# Stepwise edits to a nanobody against a Streptomyces acyl carrier protein

The surface covered by the binder was a largely helical face of a Streptomyces acyl carrier protein, together with an adjoining loop. The binder was a 126-residue nanobody. Structures and effects on binding alike were computed, not measured.

Target: MLVSYQTLAGYVSYHFGIEAETLRPDLTFEDLEMDSLALMELVVVIESETGIQIPDDAGEIGPHTTLAEAAAAVSRIAECAAR

Starting design: DVQLVESGGGLVQAGGSLRLSCAASGFTFDEAIMYWGRQAPGKGREWVSGIVVRSGFKAYASSVKGRFTISRDNAKNTLYLQMNNLKPEDTALYYCVKVEFVRNPVTGGLDRYDYWGQGTQVTVSS

Residues are numbered sequentially along each chain, not by an antibody scheme. Every edit was made in the binder, on the best design so far, which was initially the starting design.

## Step 1: p.Phe101Val + p.Leu110Glu

The p.Phe101Val + p.Leu110Glu variant was predicted to bind worse than the best design so far. In CDR3, Phe101 had rested on target Glu41, and Leu110 on target His15, Phe16 and Glu41. The variant could not be placed reliably. Shrinking one hydrophobic side chain and putting an acid near target Glu41 may both have contributed.

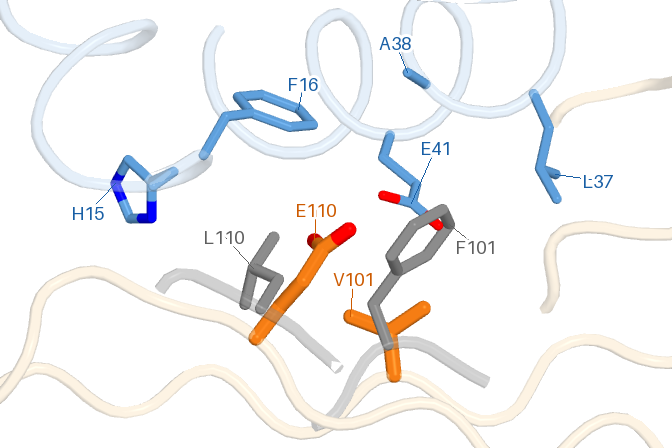
Binder edits p.Phe101Val + p.Leu110Glu near target His15, Phe16 and Glu41, with old side chains gray, new ones orange and target residues blue. These views use one predicted model apiece and draw its polar contacts as dashes; only those that persist from model to model count as bonds in the text.

## Step 2: p.Phe57Trp + p.Phe101Leu + p.Arg103Pro

The complex with p.Phe57Trp + p.Phe101Leu + p.Arg103Pro was predicted to be less tight. Phe57 in CDR2 had lain against target Met40, Val43, Ile54, Ala58 and Ile61, where tryptophan may have been too bulky. Arg103 in CDR3 had contacted target Tyr14 and donated a hydrogen bond to His15, which proline cannot do. No dependable pose emerged.

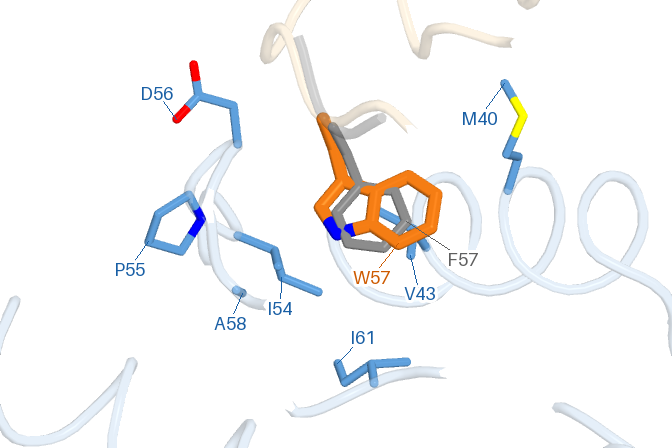
Binder edit p.Phe57Trp near target Met40, Val43, Ile54 and Ile61.

## Step 3: p.Ser55Asp + p.Phe57Ser

With p.Ser55Asp + p.Phe57Ser, the binder's predicted hold was far looser. Ser55 in CDR2 had only grazed target Glu47, Ile54 and Asp56. The new pose was uncertain, but aspartate probably faced repulsion from those two acids, while serine could not replace the nonpolar surface of Phe57.

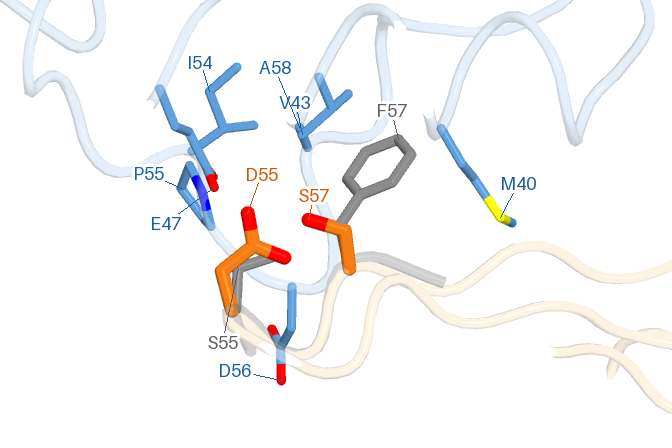
Binder edits p.Ser55Asp + p.Phe57Ser, overlaid on the earlier pose, near target Met40, Glu47 and Asp56.

## Step 4: p.Ser55Lys + p.Arg103Leu + p.Gly108Ala

Introducing p.Ser55Lys + p.Arg103Leu + p.Gly108Ala greatly lowered predicted binding and left no reliable pose. Lysine should in principle complement the target acids near position 55. However, leucine could not reproduce the hydrogen bond from Arg103 to target His15, and alanine may have constrained CDR3 where Gly108 had brushed target Tyr14. These effects could not be separated.

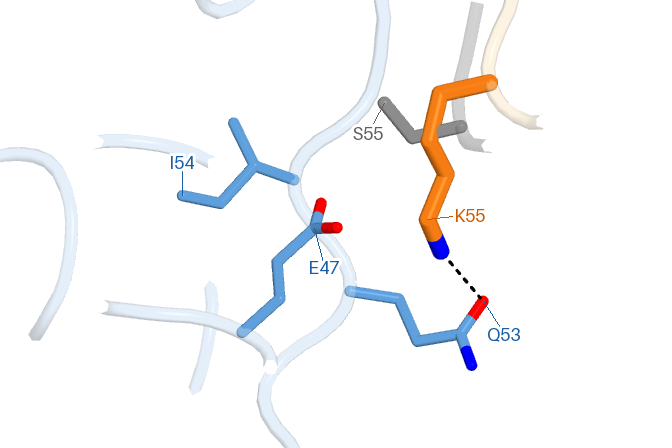
Binder edit p.Ser55Lys near target Glu47, Gln53 and Ile54.

## Step 5: p.Tyr35Phe + p.Val99Ile

When p.Tyr35Phe + p.Val99Ile was applied, predicted binding stayed about the same. In CDR1, Phe35 kept the tyrosine's contact with target Leu37 and added Met40, whereas Ile99 in CDR3 lost the valine's contact with Leu37. The pose moved: binder Ala59 gained target Ser36, Leu37 and Met40, binder Ile33 left target Met40 and Glu41, and framework Trp47 left target Ser36. Gains and losses apparently balanced. None of the edits to this point was retained.

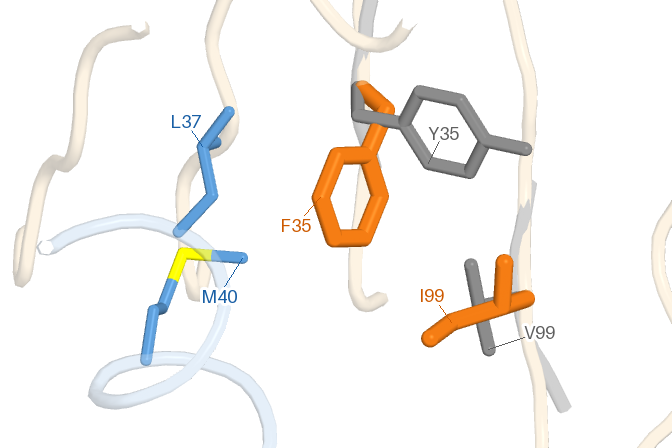
Binder edits p.Tyr35Phe + p.Val99Ile near target Leu37 and Met40, with the old binder overlaid on the new pose.

## Step 6: p.Gly50Gln + p.Ile51Thr

The p.Gly50Gln + p.Ile51Thr variant was predicted to bind far worse and had no trustworthy pose. Both CDR2 residues had only lightly touched target Met40, so lost contacts explained little. Glutamine may have crowded the interface, or threonine may have weakened the loop's hydrophobic support.

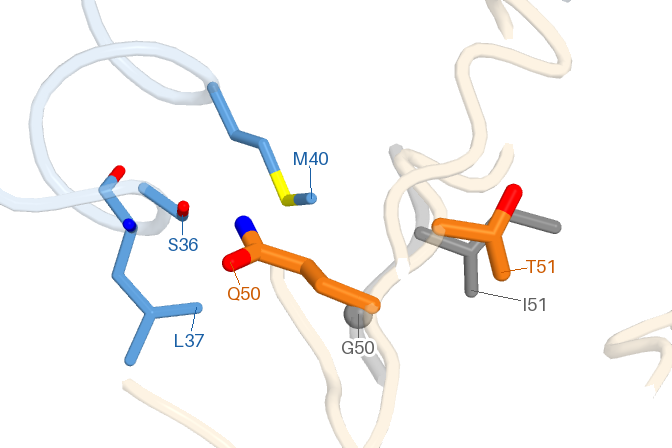
Binder edits p.Gly50Gln + p.Ile51Thr, overlaid on the earlier pose, near target Ser36, Leu37 and Met40.

## Step 7: p.Phe101Leu + p.Arg103Pro

The complex with p.Phe101Leu + p.Arg103Pro was predicted to be less tight, with an unresolved pose. This repeated step 2 with Phe57 intact, so the CDR3 pair sufficed for a loss. Removing the ring on target Glu41, removing the hydrogen bond to target His15 or restricting the backbone could each have been responsible.

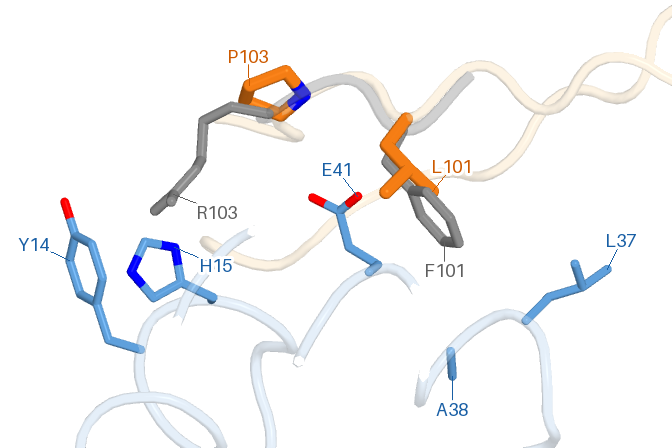
Binder edits p.Phe101Leu + p.Arg103Pro, overlaid on the earlier pose, near target Tyr14, His15 and Glu41.

## Step 8: p.Ser55Ile + p.Gly56Val

With p.Ser55Ile + p.Gly56Val, the predicted hold was looser and the placement uncertain. Both CDR2 residues had made marginal contact with target Asp56. Branched nonpolar side chains offer nothing to that charge, and valine may have resisted a backbone turn that glycine allowed.

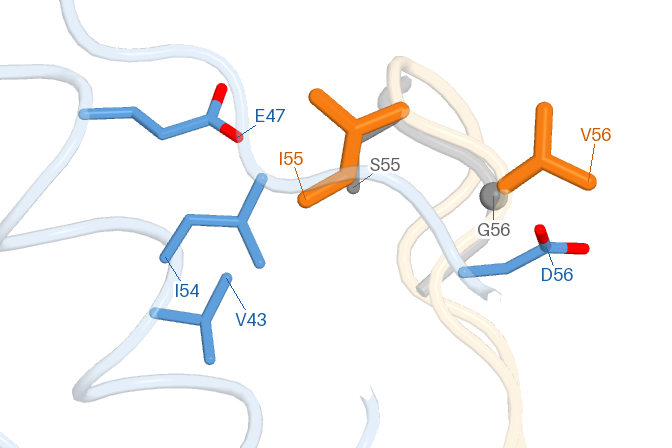
Binder edits p.Ser55Ile + p.Gly56Val near target Glu47, Ile54 and Asp56.

## Step 9: p.Val99Pro + p.Phe101Tyr + p.Gly108Asp

Introducing p.Val99Pro + p.Phe101Tyr + p.Gly108Asp sharply lowered predicted binding. The original residues had touched target Leu37, Glu41 and, faintly, Tyr14, respectively; no credible pose replaced that arrangement. Tyrosine preserved the ring, but proline and the loss of glycine may have distorted CDR3, and aspartate added negative charge against an acidic target.

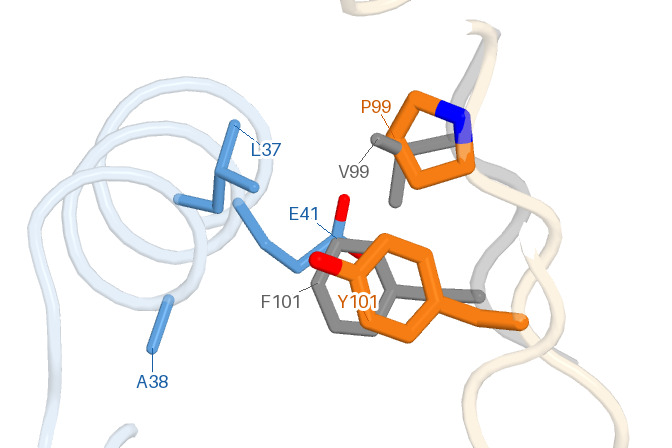
Binder edits p.Val99Pro + p.Phe101Tyr, overlaid on the earlier pose, near target Leu37, Ala38 and Glu41.

## Step 10: p.Ile51Leu + p.Phe101Asn

When p.Ile51Leu + p.Phe101Asn was applied, predicted binding weakened and the pose became unreliable. Leucine was a conservative replacement at the margin of target Met40. Exchanging the ring on target Glu41 for a small amide seemed the likelier cause, although it was not tested alone.

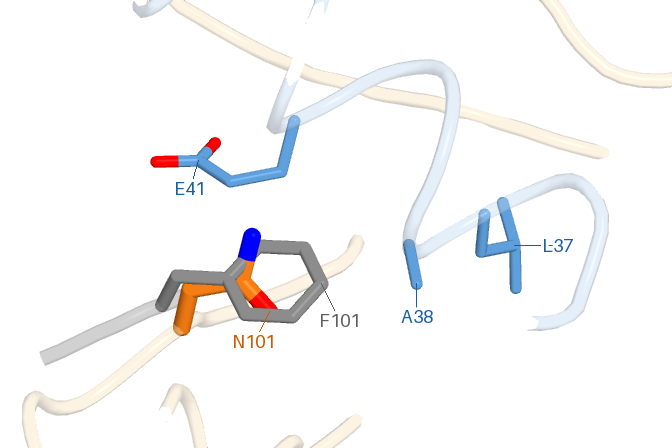
Binder edit p.Phe101Asn, overlaid on the earlier pose, near target Leu37, Ala38 and Glu41.

## Step 11: p.Ile51Glu + p.Lys58Met + p.Arg103Phe

The p.Ile51Glu + p.Lys58Met + p.Arg103Phe variant was predicted to bind far worse and could not be positioned with confidence. Lys58 in CDR2 had formed a backbone hydrogen bond with target Asp56, which methionine could also make. More plausibly, the edits suffered from removing two positive charges, including the donor to target His15, and putting an acid at hydrophobic position 51. The starting design remained the best design so far.

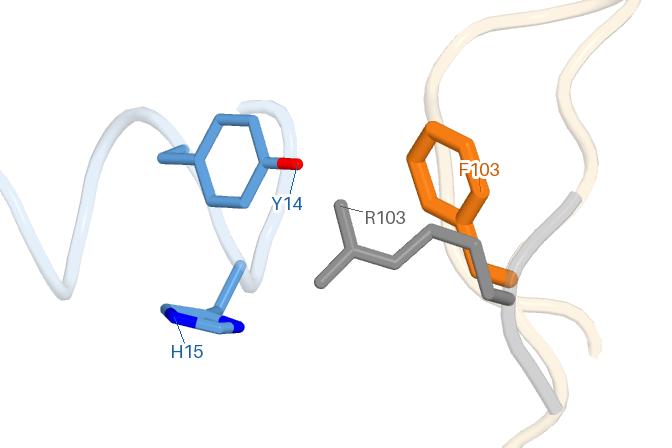
Binder edit p.Arg103Phe, overlaid on the earlier pose, near target Tyr14 and His15.

## Step 12: p.Val52Ile + p.Ser55Lys

The complex with p.Val52Ile + p.Ser55Lys was predicted to be tighter, and both edits were carried forward. Ile52 in CDR2 kept the valine's contacts with target Met40 and Val44. Where serine had scarcely reached, Lys55 formed a salt bridge with target Glu47 and a hydrogen bond to the target Ile54 backbone.

The pose shifted, letting binder Arg54 also pair with target Glu47, binder Tyr35 reach target Met40 and binder Ala59 reach target Ser36. Binder Ile33 left target Met40 and Glu41, and binder Trp47 left target Ser36. Charge complementarity probably helped, though neither edit was isolated. The loss in step 4, which also included Lys55, may therefore have come from its CDR3 edits.

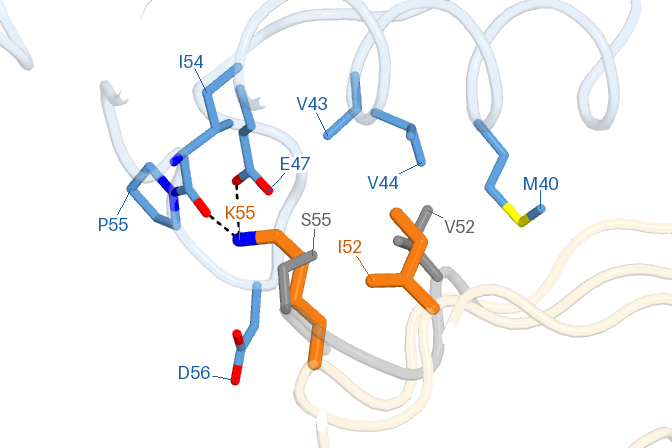
Binder edits p.Val52Ile + p.Ser55Lys near target Met40, Val44, Glu47 and Ile54.

## Step 13: p.Gly50Ile + p.Phe57Val

With p.Gly50Ile + p.Phe57Val, the predicted hold was looser than that of the new best design so far. Ile50 pressed on target Leu37 and Met40, which glycine had only skimmed, and binder Trp47 gained Leu37. However, binder Tyr35 lost both target residues and binder Ala59 lost target Ser36. Val57 kept target Met40 but exchanged Ala58 for Asp56. The added bulk at position 50 may have displaced useful neighbors.

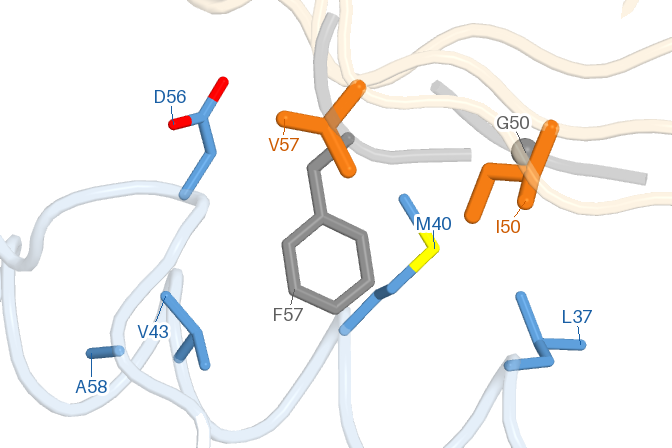
Binder edits p.Gly50Ile + p.Phe57Val near target Leu37, Met40, Asp56 and Ala58.

## Step 14: p.Ile33Asp + p.Phe57Gln

Introducing p.Ile33Asp + p.Phe57Gln greatly lowered predicted binding, and no convincing pose remained. Ile33 in CDR1 had covered target Val44, and Phe57 had covered target Met40 and Ala58. Charged or polar groups were probably poor partners for these nonpolar residues.

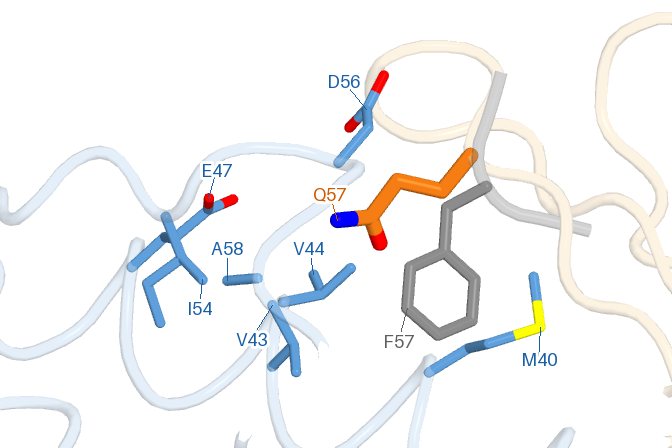
Binder edit p.Phe57Gln near target Met40, Val43, Ile54 and Ala58.

## Step 15: p.Phe101Leu + p.Arg112Tyr

When p.Phe101Leu + p.Arg112Tyr was applied, predicted binding weakened. In the current pose, Phe101 spanned target Val44 and Val45, but leucine reached only Val44. Arg112 in CDR3, initially paired with target Asp35, now formed a salt bridge with Glu41; tyrosine merely leaned against that acid. Either loss could have accounted for the result.

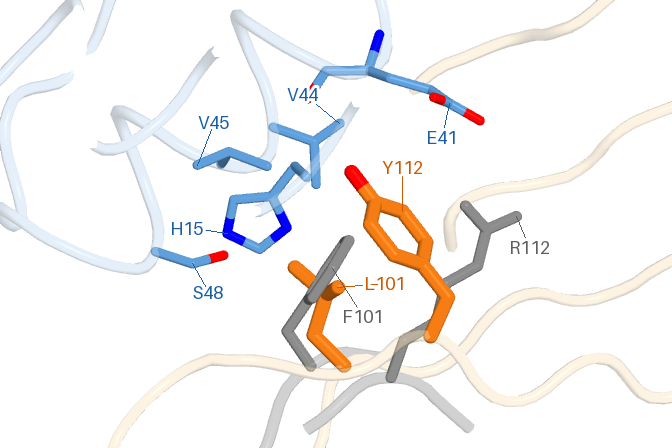
Binder edits p.Phe101Leu + p.Arg112Tyr near target Glu41, Val44 and Val45.

## Step 16: p.Ile33Val + p.Val99Leu + p.Gly109Leu

The p.Ile33Val + p.Val99Leu + p.Gly109Leu variant was predicted to bind better, and all three edits were kept. Val33 preserved the contact with target Val44, which Leu99, previously a valine without a stable contact, just reached. In CDR3, Leu109 settled against target Tyr11, Tyr14 and Glu49, where glycine had made no lasting contact. Binder Asn104 and Thr107 also gained hydrogen bonds to target Tyr14. This newly covered aromatic patch was the likeliest explanation, although the edits were only tested together.

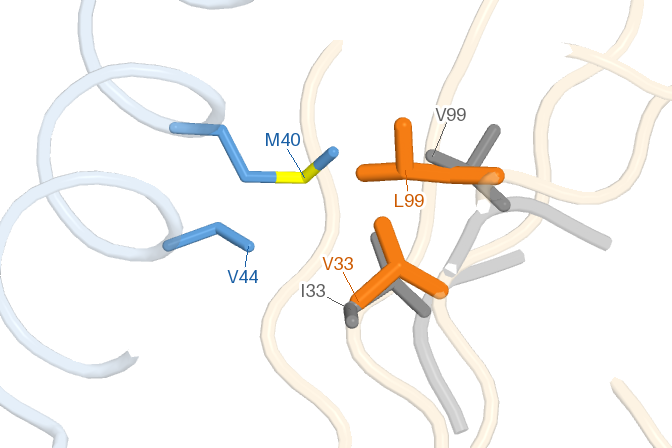
Binder edits p.Ile33Val + p.Val99Leu near target Met40 and Val44.

## Step 17: p.Val53Ile + p.Val106Ala

The complex with p.Val53Ile + p.Val106Ala was predicted to be tighter still, and this variant became the best design so far. Neither position 53 in CDR2 nor 106 in CDR3 consistently touched the target before or after. The contacts did not explain the gain; an effect on loop shape was possible.

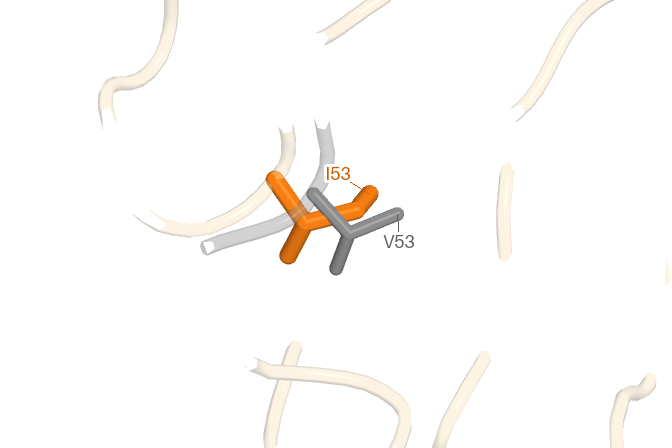
Binder edit p.Val53Ile, with no target residue close enough to be drawn.

## Step 18: p.Lys58Thr + p.Asp114Tyr

With p.Lys58Thr + p.Asp114Tyr, the predicted hold was looser. Position 58 had no persistent target contact with either side chain. Tyr114 in CDR3 gained a hydrogen bond to target Glu41, which aspartate had lacked, and binder Arg112 gained packing and a hydrogen bond at target His15. Binder Phe57, however, lost target Ala58. The new contacts apparently did not compensate, although the cause remained unclear.

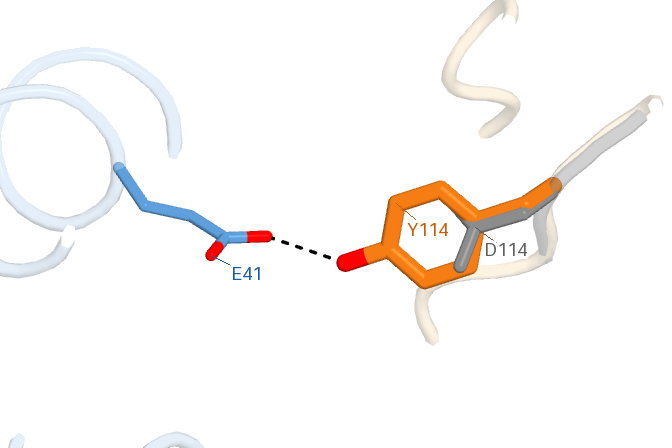
Binder edit p.Asp114Tyr near target Glu41.

## The final design and the target's preferences

The best design overall came from step 17 and carried p.Ile33Val + p.Val52Ile + p.Val53Ile + p.Ser55Lys + p.Val99Leu + p.Val106Ala + p.Gly109Leu. It was predicted to bind far better than the starting design, with moderate confidence in the modelled interface.

Final design: DVQLVESGGGLVQAGGSLRLSCAASGFTFDEAVMYWGRQAPGKGREWVSGIIIRKGFKAYASSVKGRFTISRDNAKNTLYLQMNNLKPEDTALYYCVKLEFVRNPATGLLDRYDYWGQGTQVTVSS

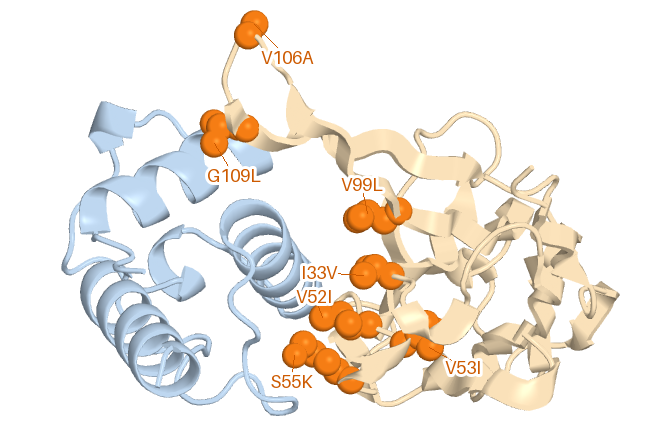
The whole final complex, with the target pale blue, the binder pale orange and side chains differing from the start as orange spheres.

The predictions favored a hydrophobic center over target Leu37, Met40, Val43, Val44 and Val45. The binder supplied it through aliphatic residues at 33, 52 and 59 and aromatic rings at 35, 57 and 101. Leu109 extended the coverage to target Tyr11 and Tyr14, with binder Leu110 alongside on target Ser48 and Glu49.

Around this center, the predictions favored positive side chains facing the target's acids: binder Lys55 with Glu47 and Asp56, binder Arg103 with Glu49, and binder Arg112 with Glu41. Hydrogen bonds from binder Asp111 to target Tyr14, and through the backbone between binder Tyr60 and target Ser36, completed the rim.

They disfavored variants that introduced acids, replaced Phe57, Phe101 or Arg103, enlarged Gly50, Gly56 or Gly108, or put proline in CDR3. Because every step combined edits, these preferences described combinations more securely than individual residues.